The target is a winged helix-turn-helix domain-containing protein from Alicyclobacillus tolerans, possibly just one domain of it.

Target sequence: MIESYTLSLGDDCILDVVGETLIKDGISIRLSRIQCRILHYMAEHLGQPVTNEELMQYVWGNESTVTKRELYVYINRIRKRLEQDYRHPQYLFSLRGLGYVLYPRAIKEAH

Starting nanobody binder, numbered sequentially along the chain: DVQLVESGGGLVQPGGSLRLSCAASESLSSIPIMAWYRQGPGEQRELVAVIALNGITAYADSVKGRFTISRDNAKNMVYLLMSNLRPEDTAVYYCNRFPYDPWGQGTQVTVSS

Predicted structure:
């Protein structure tokens, strides 16, 4: 039996890795397997740069013919689920020429 | 806002080394990523190196193995140690909090050939 495995992305935003679901502001959003793998790796390195090469190797392994352009397509699909406006990201940033970084969302006051 | 002042640039021969400094007016301990950028003559500004709070770094391919970004929390400083410099490294170098565009004067690095 596999128990749930969740990672906080900041207040009101949780990644359910096993369920392949992003829970944002109380709303569950289904992720594709690839989107979930990308976001999982980035959540494990929250606030830290991850290179294109690290991310592509984690998600697709050594046999991949996936390109950096194709990775960018997946990043934008994740942004559409994660960001208010995917063209002006506030959390999932491109490190132009290097890779990506996922910033934690602001933590709201409890109560 | 954090005020950031770049220094340490100069004229250097190919193969030479320089250490750039970025002095912050406030604590850097809560800033997730600090970055160095550069802009060569007639070129777009490019990201050169980043460093996270926990010390994890990433570099542009053009500088990997030659440049080292570091930070000193006690002094509120970020550094860029540049080794084995090439004429194409000639640029004005800037630091800032990622993802904000640099707004300081920068520091000129000129690698004579």
């Amino acid at each position: 039996m596999i128990e749930s495995y969740t990672l906080s992305l900041g207040d009101d935003c949780i990644l359910d890795v096993v369920g392949e679901t992003l829970i944002k502001d109380g709303i569950s959003i289904r992720l594709s397997r690839i989107q979930c793998r990308i976001l999982h790796y980035m959540a494990e390195h929250l606030g830290q740069p991850v290179t294109n090469e690290e991310l592509m190797q984690y998600v697709w392994g050594n046999e991949s013919t996936v390109t950096k352009r194709e990775l960018y397509v997946y990043i934008n699909r994740i942004r559409k689920r994660l960001e208010q406006d995917y063209r002006h990201p506030q959390y999932l940033f491109s490190l132009r020429g290097l890779g990506y970084v996922l910033y934690p969302r602001a933590i709201k006051e409890a109560h | 806002d954090v005020q950031l002042v770049e220094s340490g640039g100069g004229l250097v021969q190919p193969g030479g080394s320089l250490r750039l400094s970025c002095a912050a007016s406030e604590s850097l301990s809560s800033i997730p990523i600090m970055a160095w950028y550069r802009q060569g003559p007639g070129e777009q500004r490019e990201l050169v190196a980043v460093i996270a709070l926990n010390g994890i770094t990433a570099y542009a391919d053009s500088v990997k193995g030659r440049f080292t970004i570091s930070r000193d929390n006690a002094k509120n400083m970020v550094y860029l140690l540049m080794s084995n410099l090439r004429p194409e490294d000639t640029a004005v170098y800037y630091c800032n909090r990622f993802p904000y565009d640099p707004w300081g004067q920068g520091t000129q690095v000129t690698v004579s050939s």

All structures and binding changes here are computed predictions, and none has been checked by experiment.

## Candidate 1: position 52

The first swap is alanine 52 to leucine in the binder's CDR2, where alanine only grazes the target's Gly47 and Pro49. The candidate is expected to be a much weaker binder than the starting design. It has no reliable pose, perhaps because leucine needs more room than this arrangement offers.

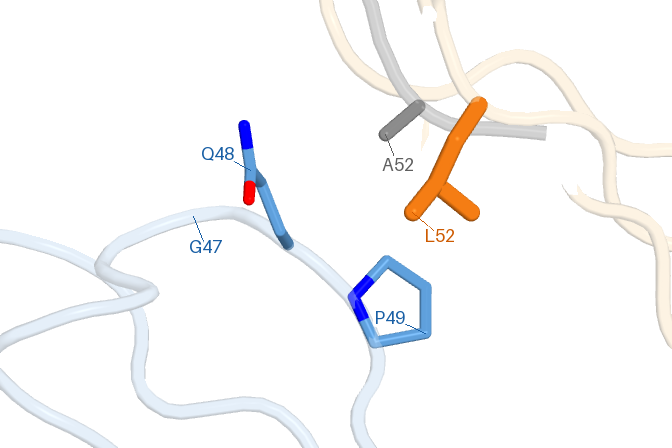
Alanine 52 (gray) to leucine (orange), with the target's Gly47, Gln48 and Pro49 in blue. Dashes in these pictures mark polar contacts in a single prediction; the discussion ignores those that don't recur across predictions.

## Candidate 2: position 99

In CDR3, proline 99, which rests against the target's Phe93, goes to aspartate. A much weaker binder is expected. No convincing pose emerges, and a charge is plausibly a poor substitute for proline against an aromatic ring.

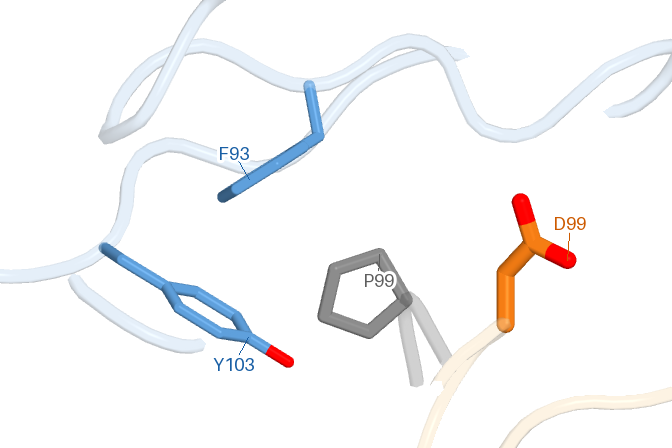
Proline 99 to aspartate, overlaid on the earlier pose, near target Phe93 and Tyr103.

## Candidate 3: position 99

Swapping proline 99 to leucine keeps a nonpolar neighbor for the target's Phe93. This is expected to be a weaker binder. Its placement is uncertain, which suggests that proline offers shape or backbone rigidity as well as hydrophobicity.

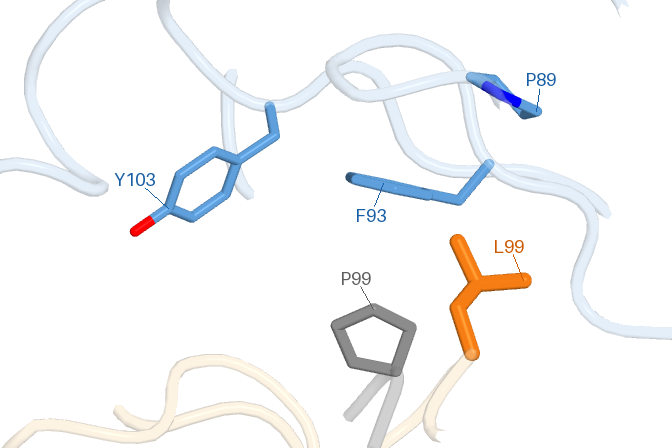
Proline 99 to leucine, near target Pro89, Phe93 and Tyr103.

## Candidate 4: position 98

Next comes phenylalanine 98 to histidine. This CDR3 phenylalanine lies against the target's Phe93, Leu95 and Val101, and its backbone hydrogen-bonds to the target's Tyr103. The candidate is expected to be a weaker binder. It lacks a dependable pose, and the smaller, polar ring probably covers this greasy patch less well.

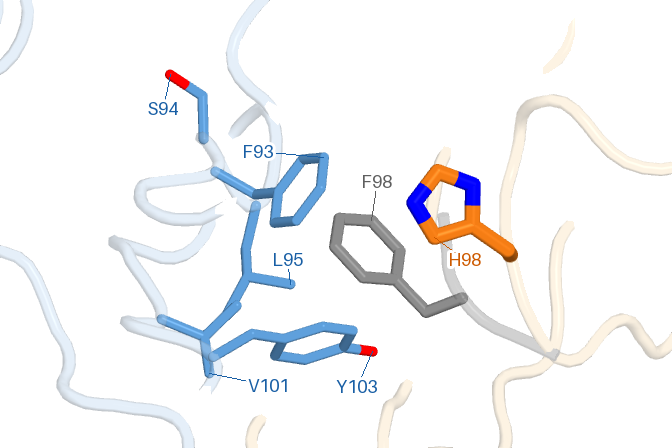
Phenylalanine 98 to histidine, overlaid on the earlier pose, near target Phe93, Ser94, Leu95, Val101 and Tyr103.

## Candidate 5: position 99

Changing proline 99 to methionine offers the target's Phe93 a flexible partner in place of a ring. The result is expected to be a much weaker binder. The pose is again unresolved, consistent with proline holding the loop in shape.

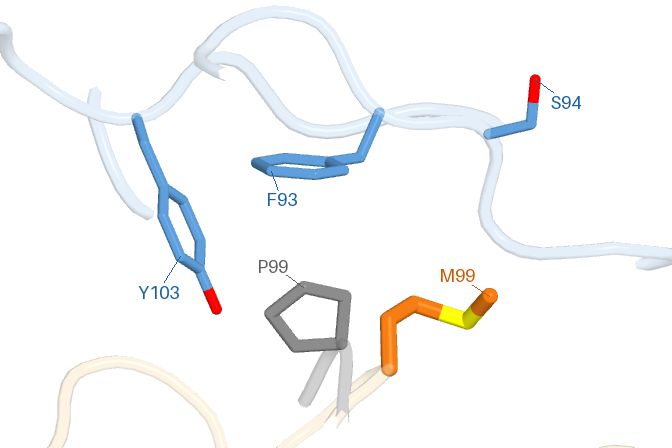
Proline 99 to methionine, overlaid on the earlier pose, near target Phe93, Ser94 and Tyr103.

## Candidate 6: position 98

Phenylalanine 98 to tyrosine adds a hydroxyl to the ring facing the target's Phe93, Leu95 and Val101. The expectation is a much weaker binder. No trustworthy pose is found, possibly because the hydroxyl lacks room or a polar partner.

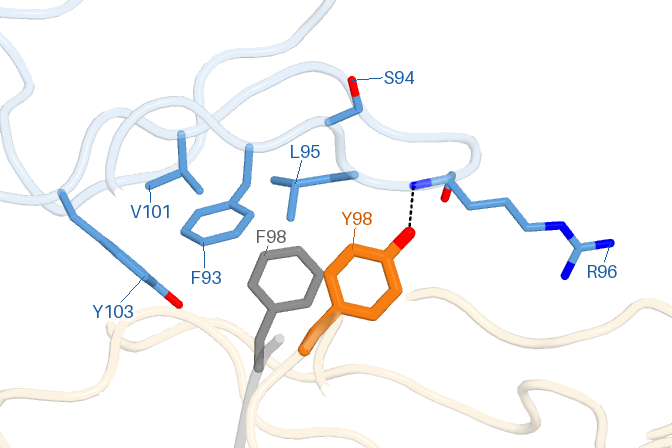
Phenylalanine 98 to tyrosine, near target Phe93, Ser94, Leu95, Arg96, Val101 and Tyr103.

## Candidate 7: position 33

In CDR1, isoleucine 33 to valine trims a side chain that contacts the target's Val101 and Tyr103. This candidate is expected to be a weaker binder. Its docking is uncertain, and losing one carbon may loosen the packing.

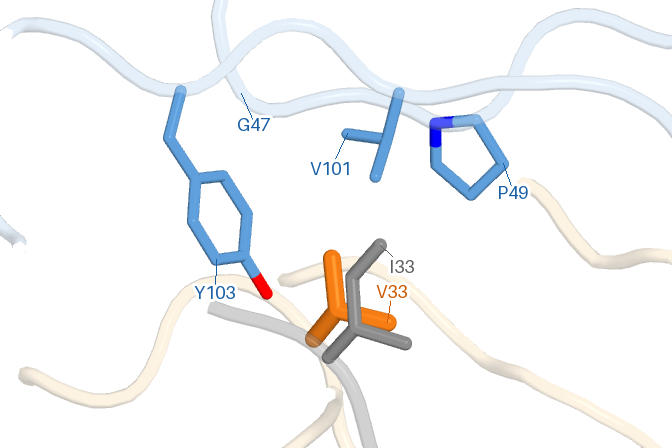
Isoleucine 33 to valine, near target Gly47, Pro49, Val101 and Tyr103.

## Candidate 8: position 56

CDR2's isoleucine 56, which leans on the target's Pro49, goes to asparagine. The candidate is expected to be a stronger binder and becomes the running best. Asn56 hydrogen-bonds to the target's Gln48, so an amide seems to suit this partly polar loop.

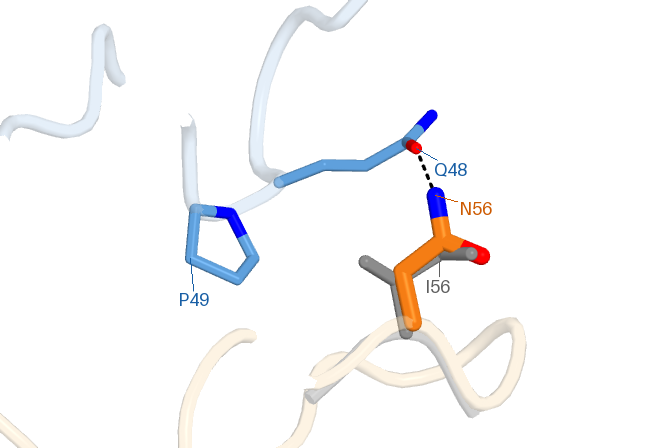
Isoleucine 56 to asparagine, near target Gln48 and Pro49.

## Candidate 9: position 32

With Asn56 in place, the swap is proline 32 to isoleucine, at a CDR1 position touching the target's Tyr103. A much stronger binder is expected, making this the running best. Ile32 keeps that contact, adds the target's Gly47, Pro104 and Ile107, and forms a backbone hydrogen bond to its Glu109. The gain likely reflects broader nonpolar packing, and perhaps the backbone NH that proline lacks.

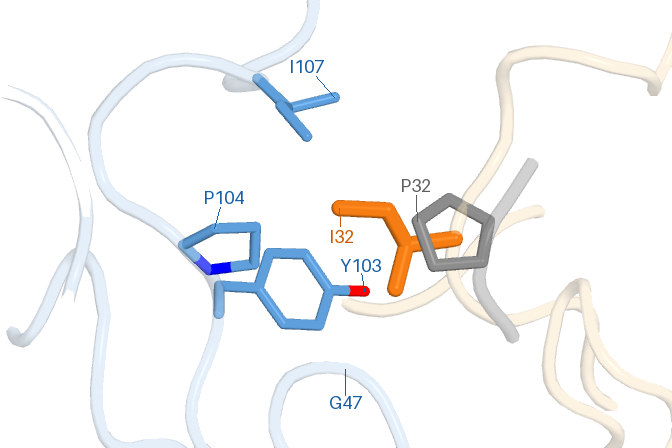
Proline 32 to isoleucine, near target Gly47, Tyr103, Pro104 and Ile107.

## Candidate 10: position 30

Serine 30 to glycine removes a CDR1 side chain that just brushes the target's Glu109. This is expected to be about as strong a binder as the running best, which stays. Gly30 makes no lasting contact, and the serine apparently contributes little.

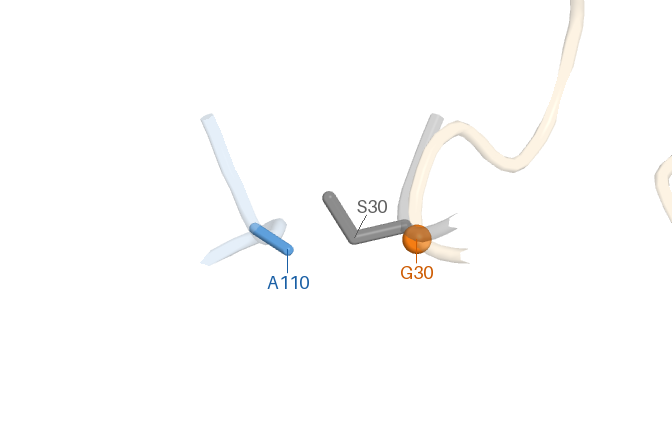
Serine 30 to glycine, near target Ala110.

## Candidate 11: positions 54, 59 and 97

This candidate combines asparagine 54 to glutamine, tyrosine 59 to glutamate and arginine 97 to serine. Asn54 touches and hydrogen-bonds to the target's Gln48, Tyr59 skims its Leu98, and Arg97 forms a salt bridge with its Glu109. An equally strong binder is expected, more or less, so none of the swaps is kept.

Gln54 only grazes the target's Leu46, Gly47 and Gln48, Glu59 still skims its Leu98, and Ser97 has no steady partner. The binder's Ile32 loses its hydrogen bond, while its Asn56 and Pro99 gain packing on the target's Gln48 and Tyr103, respectively. Gains may offset losses, but the swaps cannot be judged separately.

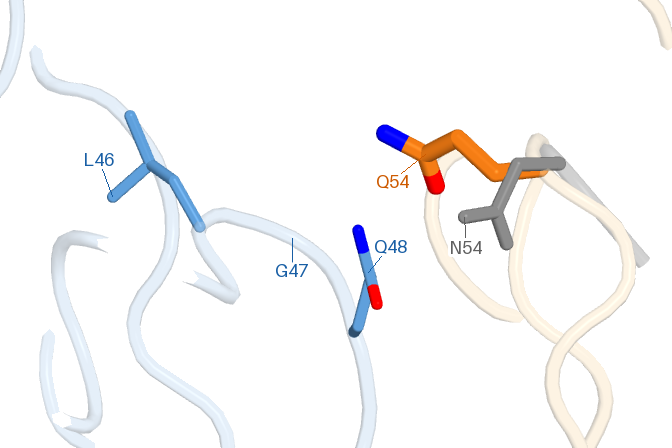
Asparagine 54 to glutamine, near target Leu46, Gly47 and Gln48.

## Candidate 12: position 99

Proline 99 to aspartate returns, now alongside Asn56 and Ile32, with the proline still against the target's Phe93. It is expected to be a much weaker binder. No settled pose appears, so the improvements elsewhere seem unable to cover for the proline.

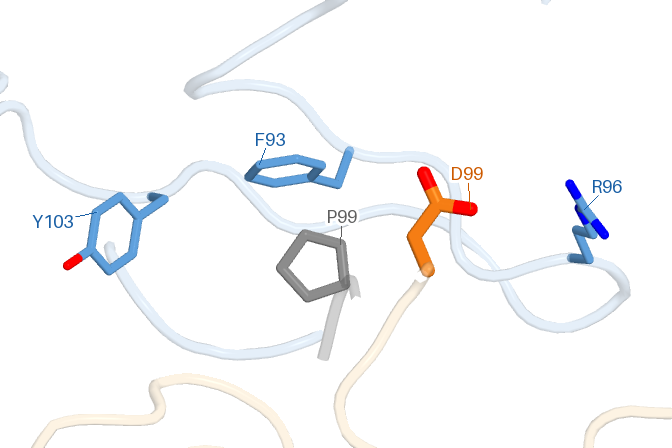
Proline 99 to aspartate, near target Phe93, Arg96 and Tyr103.

## Candidate 13: position 98

Phenylalanine 98 goes to asparagine. In the running best, it contacts the target's Phe93 and Leu95 and keeps its backbone bond to the target's Tyr103. The candidate is expected to be a much weaker binder. It cannot be placed reliably, probably because removing the ring leaves a gap.

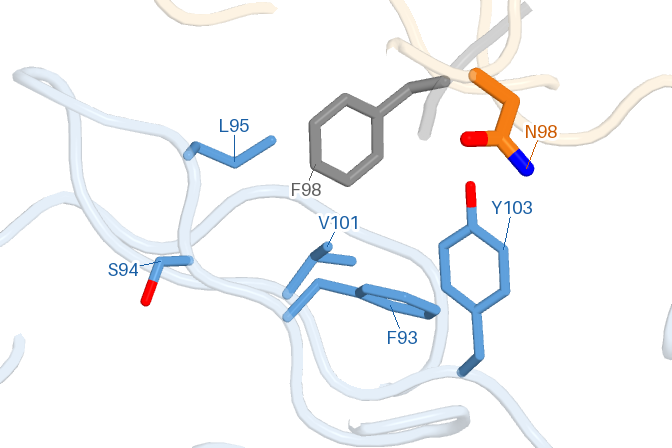
Phenylalanine 98 to asparagine, overlaid on the earlier pose, near target Phe93, Ser94, Leu95, Val101 and Tyr103.

## Candidate 14: position 52

Alanine 52 to leucine is tried on the running best, where alanine lightly touches the target's Gly47, Gln48 and Pro49. A weaker binder is expected.

The binder shifts, and Leu52 settles against the target's Pro49, Val101 and Tyr103. The binder's Ile33 reaches the target's Phe93, and its Asn54 hydrogen-bonds to the target's Gly47 and Tyr103. However, Ile32 loses the target's Gly47, Pro104 and Glu109, so making room for leucine seems to cost more than it returns here.

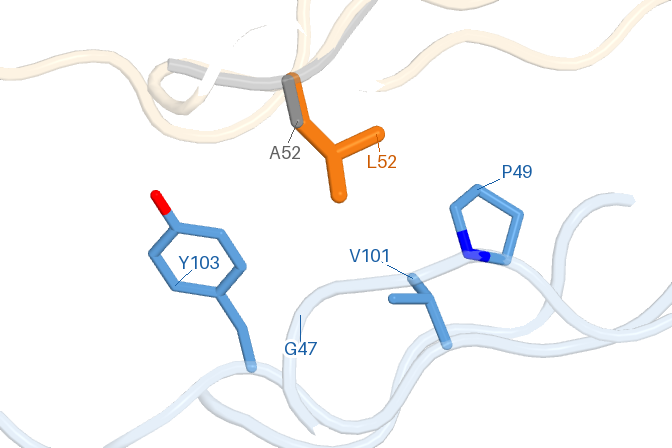
Alanine 52 to leucine, with the old binder overlaid on the new pose, near target Gly47, Pro49, Val101 and Tyr103.

## Candidate 15: position 31

In CDR1, isoleucine 31, in marginal contact with the target's Glu109, goes to asparagine. This is expected to be a binder of similar strength, and the running best stands. Asn31 finds no steady partner, the binder's Pro99 gains contact with the target's Tyr103, and Ile32 loses its bond to the target's Glu109. Position 31 appears peripheral.

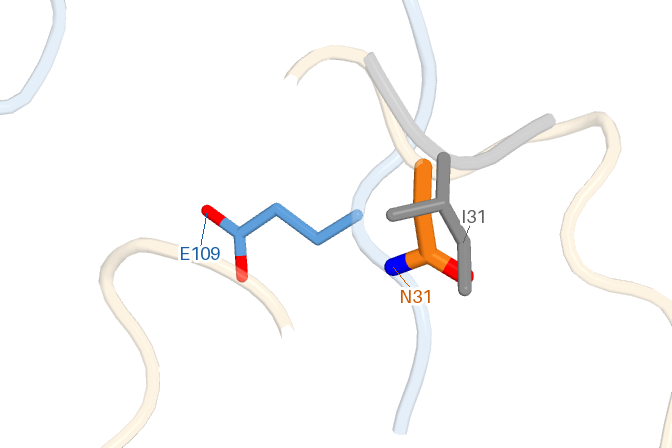
Isoleucine 31 to asparagine, near target Glu109.

## Candidate 16: position 98

Phenylalanine 98 to tryptophan enlarges the ring that meets the target's Phe93 and Leu95. The candidate is expected to be a much weaker binder. It has no credible pose. With smaller and larger replacements both losing, this arrangement seems closely fitted to phenylalanine.

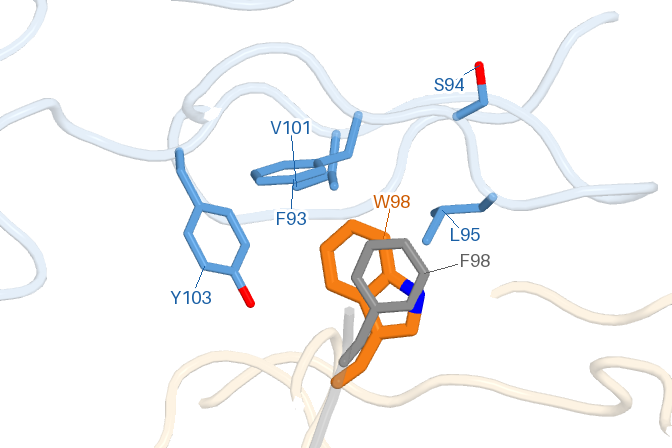
Phenylalanine 98 to tryptophan, near target Phe93, Ser94, Leu95, Val101 and Tyr103.

## Candidate 17: positions 33, 56 and 100

The swaps are isoleucine 33 to proline, asparagine 56 to tyrosine and tyrosine 100 to asparagine. Ile33 contacts the target's Val101 and Tyr103, Asn56 hydrogen-bonds to its Gln48, and Tyr100 rests on its His111. Together they are expected to give a much weaker binder. No clear pose remains, and any of the three could be responsible.

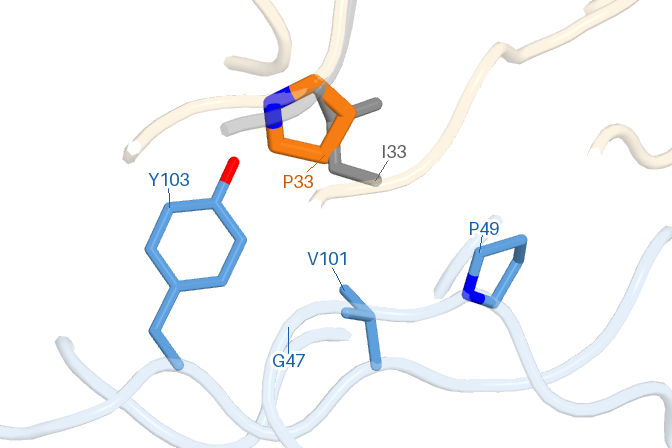
Isoleucine 33 to proline, overlaid on the earlier pose, near target Gly47, Pro49, Val101 and Tyr103.

## Candidate 18: positions 52, 98 and 99

Here alanine 52 to leucine joins phenylalanine 98 to asparagine and proline 99 to aspartate. Ala52 grazes the target's Gly47, Gln48 and Pro49. Phe98 contacts the target's Phe93 and Leu95, with a backbone bond to its Tyr103, and Pro99 also touches its Phe93. The combination is expected to be a stronger binder and becomes the running best, although each swap alone loses.

The pose shifts, with Leu52 against the target's Pro49, Val101 and Tyr103. Asn98 hydrogen-bonds to the backbone of the target's Ser94, and Asp99 forms a salt bridge with its Arg96, which also bonds to the backbone of the binder's Arg45. The binder's Ile32 and Ile33 now cover the target's Phe93, though Ile32 gives up the target's Gly47, Pro104 and Glu109.

A plausible reading is that leucine favors a shifted pose in which CDR1 takes over the nonpolar packing, freeing CDR3 to make polar contacts. No pairs are tested, so the credit belongs to the set.

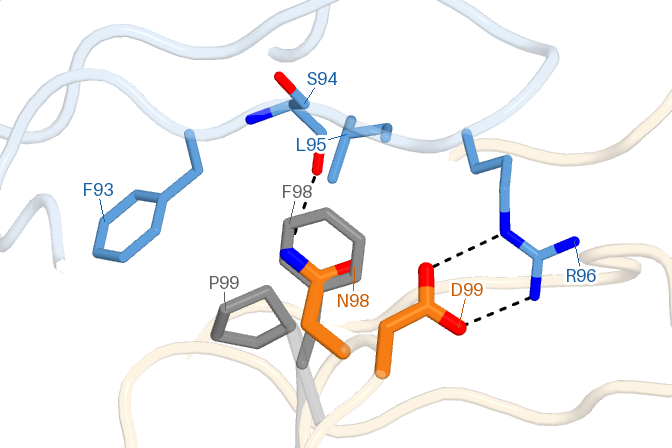
Phenylalanine 98 to asparagine and proline 99 to aspartate, with the old binder overlaid on the new pose, near target Phe93, Ser94, Leu95 and Arg96.

## Candidate 19: position 54

Asparagine 54 goes to leucine. This CDR2 asparagine now hydrogen-bonds to the backbone of the target's Gly47, lies against the target's Tyr103 and bonds to it through its own backbone. The candidate is expected to be a weaker binder.

Leu54 contacts the target's Tyr103 and Pro104 but makes neither hydrogen bond. The binder's Asn56 trades its bond to the target's Gly47 for packing on Gln48, while its Leu47 and Leu52 lose the target's Arg96 and Pro49, respectively. The amide probably helps position CDR2 in this pose.

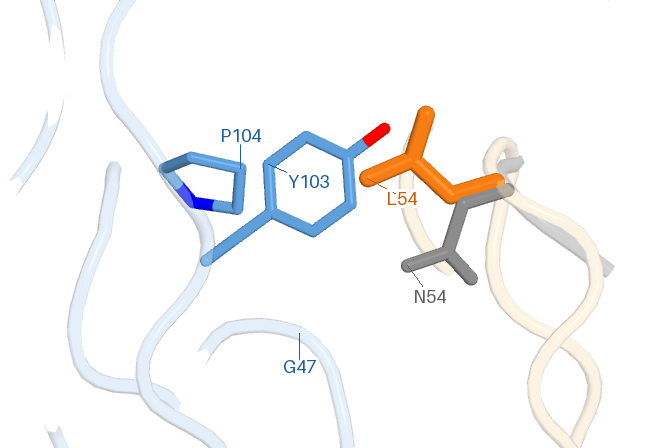
Asparagine 54 to leucine, near target Gly47, Tyr103 and Pro104.

## The overall best

Candidate 18 is the overall best, carrying Ile32, Leu52, Asn56, Asn98 and Asp99. Its interface is confidently modelled, and it is expected to be a much stronger binder than the starting design.

Final sequence: DVQLVESGGGLVQPGGSLRLSCAASESLSSIIIMAWYRQGPGEQRELVAVILLNGNTAYADSVKGRFTISRDNAKNMVYLLMSNLRPEDTAVYYCNRNDYDPWGQGTQVTVSS

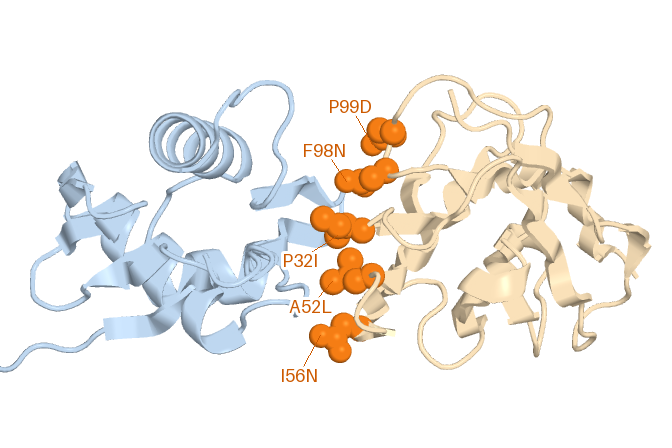
The final complex, with the target pale blue, the binder pale orange and the changed side chains as orange spheres.

## What this target wants

The predictions favor nonpolar side chains over the target's Phe93, Leu95, Leu98, Val101, Tyr103 and Pro49. The binder supplies them through Ile32, Ile33, Leu47, Val50, Leu52 and Ala58, though positions 47, 50 and 58 are never varied. Around that patch, they favor short polar groups: binder Asn54 and Asn56 for the target's Gly47 backbone, Asn98 for its Ser94 backbone, and Asp99 for its Arg96.

The predictions argue against trimming the binder's Ile33, putting leucine at position 54, or changing positions 52, 98 or 99 singly. Those three work as either of two matched sets: Ala52, Phe98 and Pro99 in the original pose, or the better-rated Leu52, Asn98 and Asp99 in the shifted one.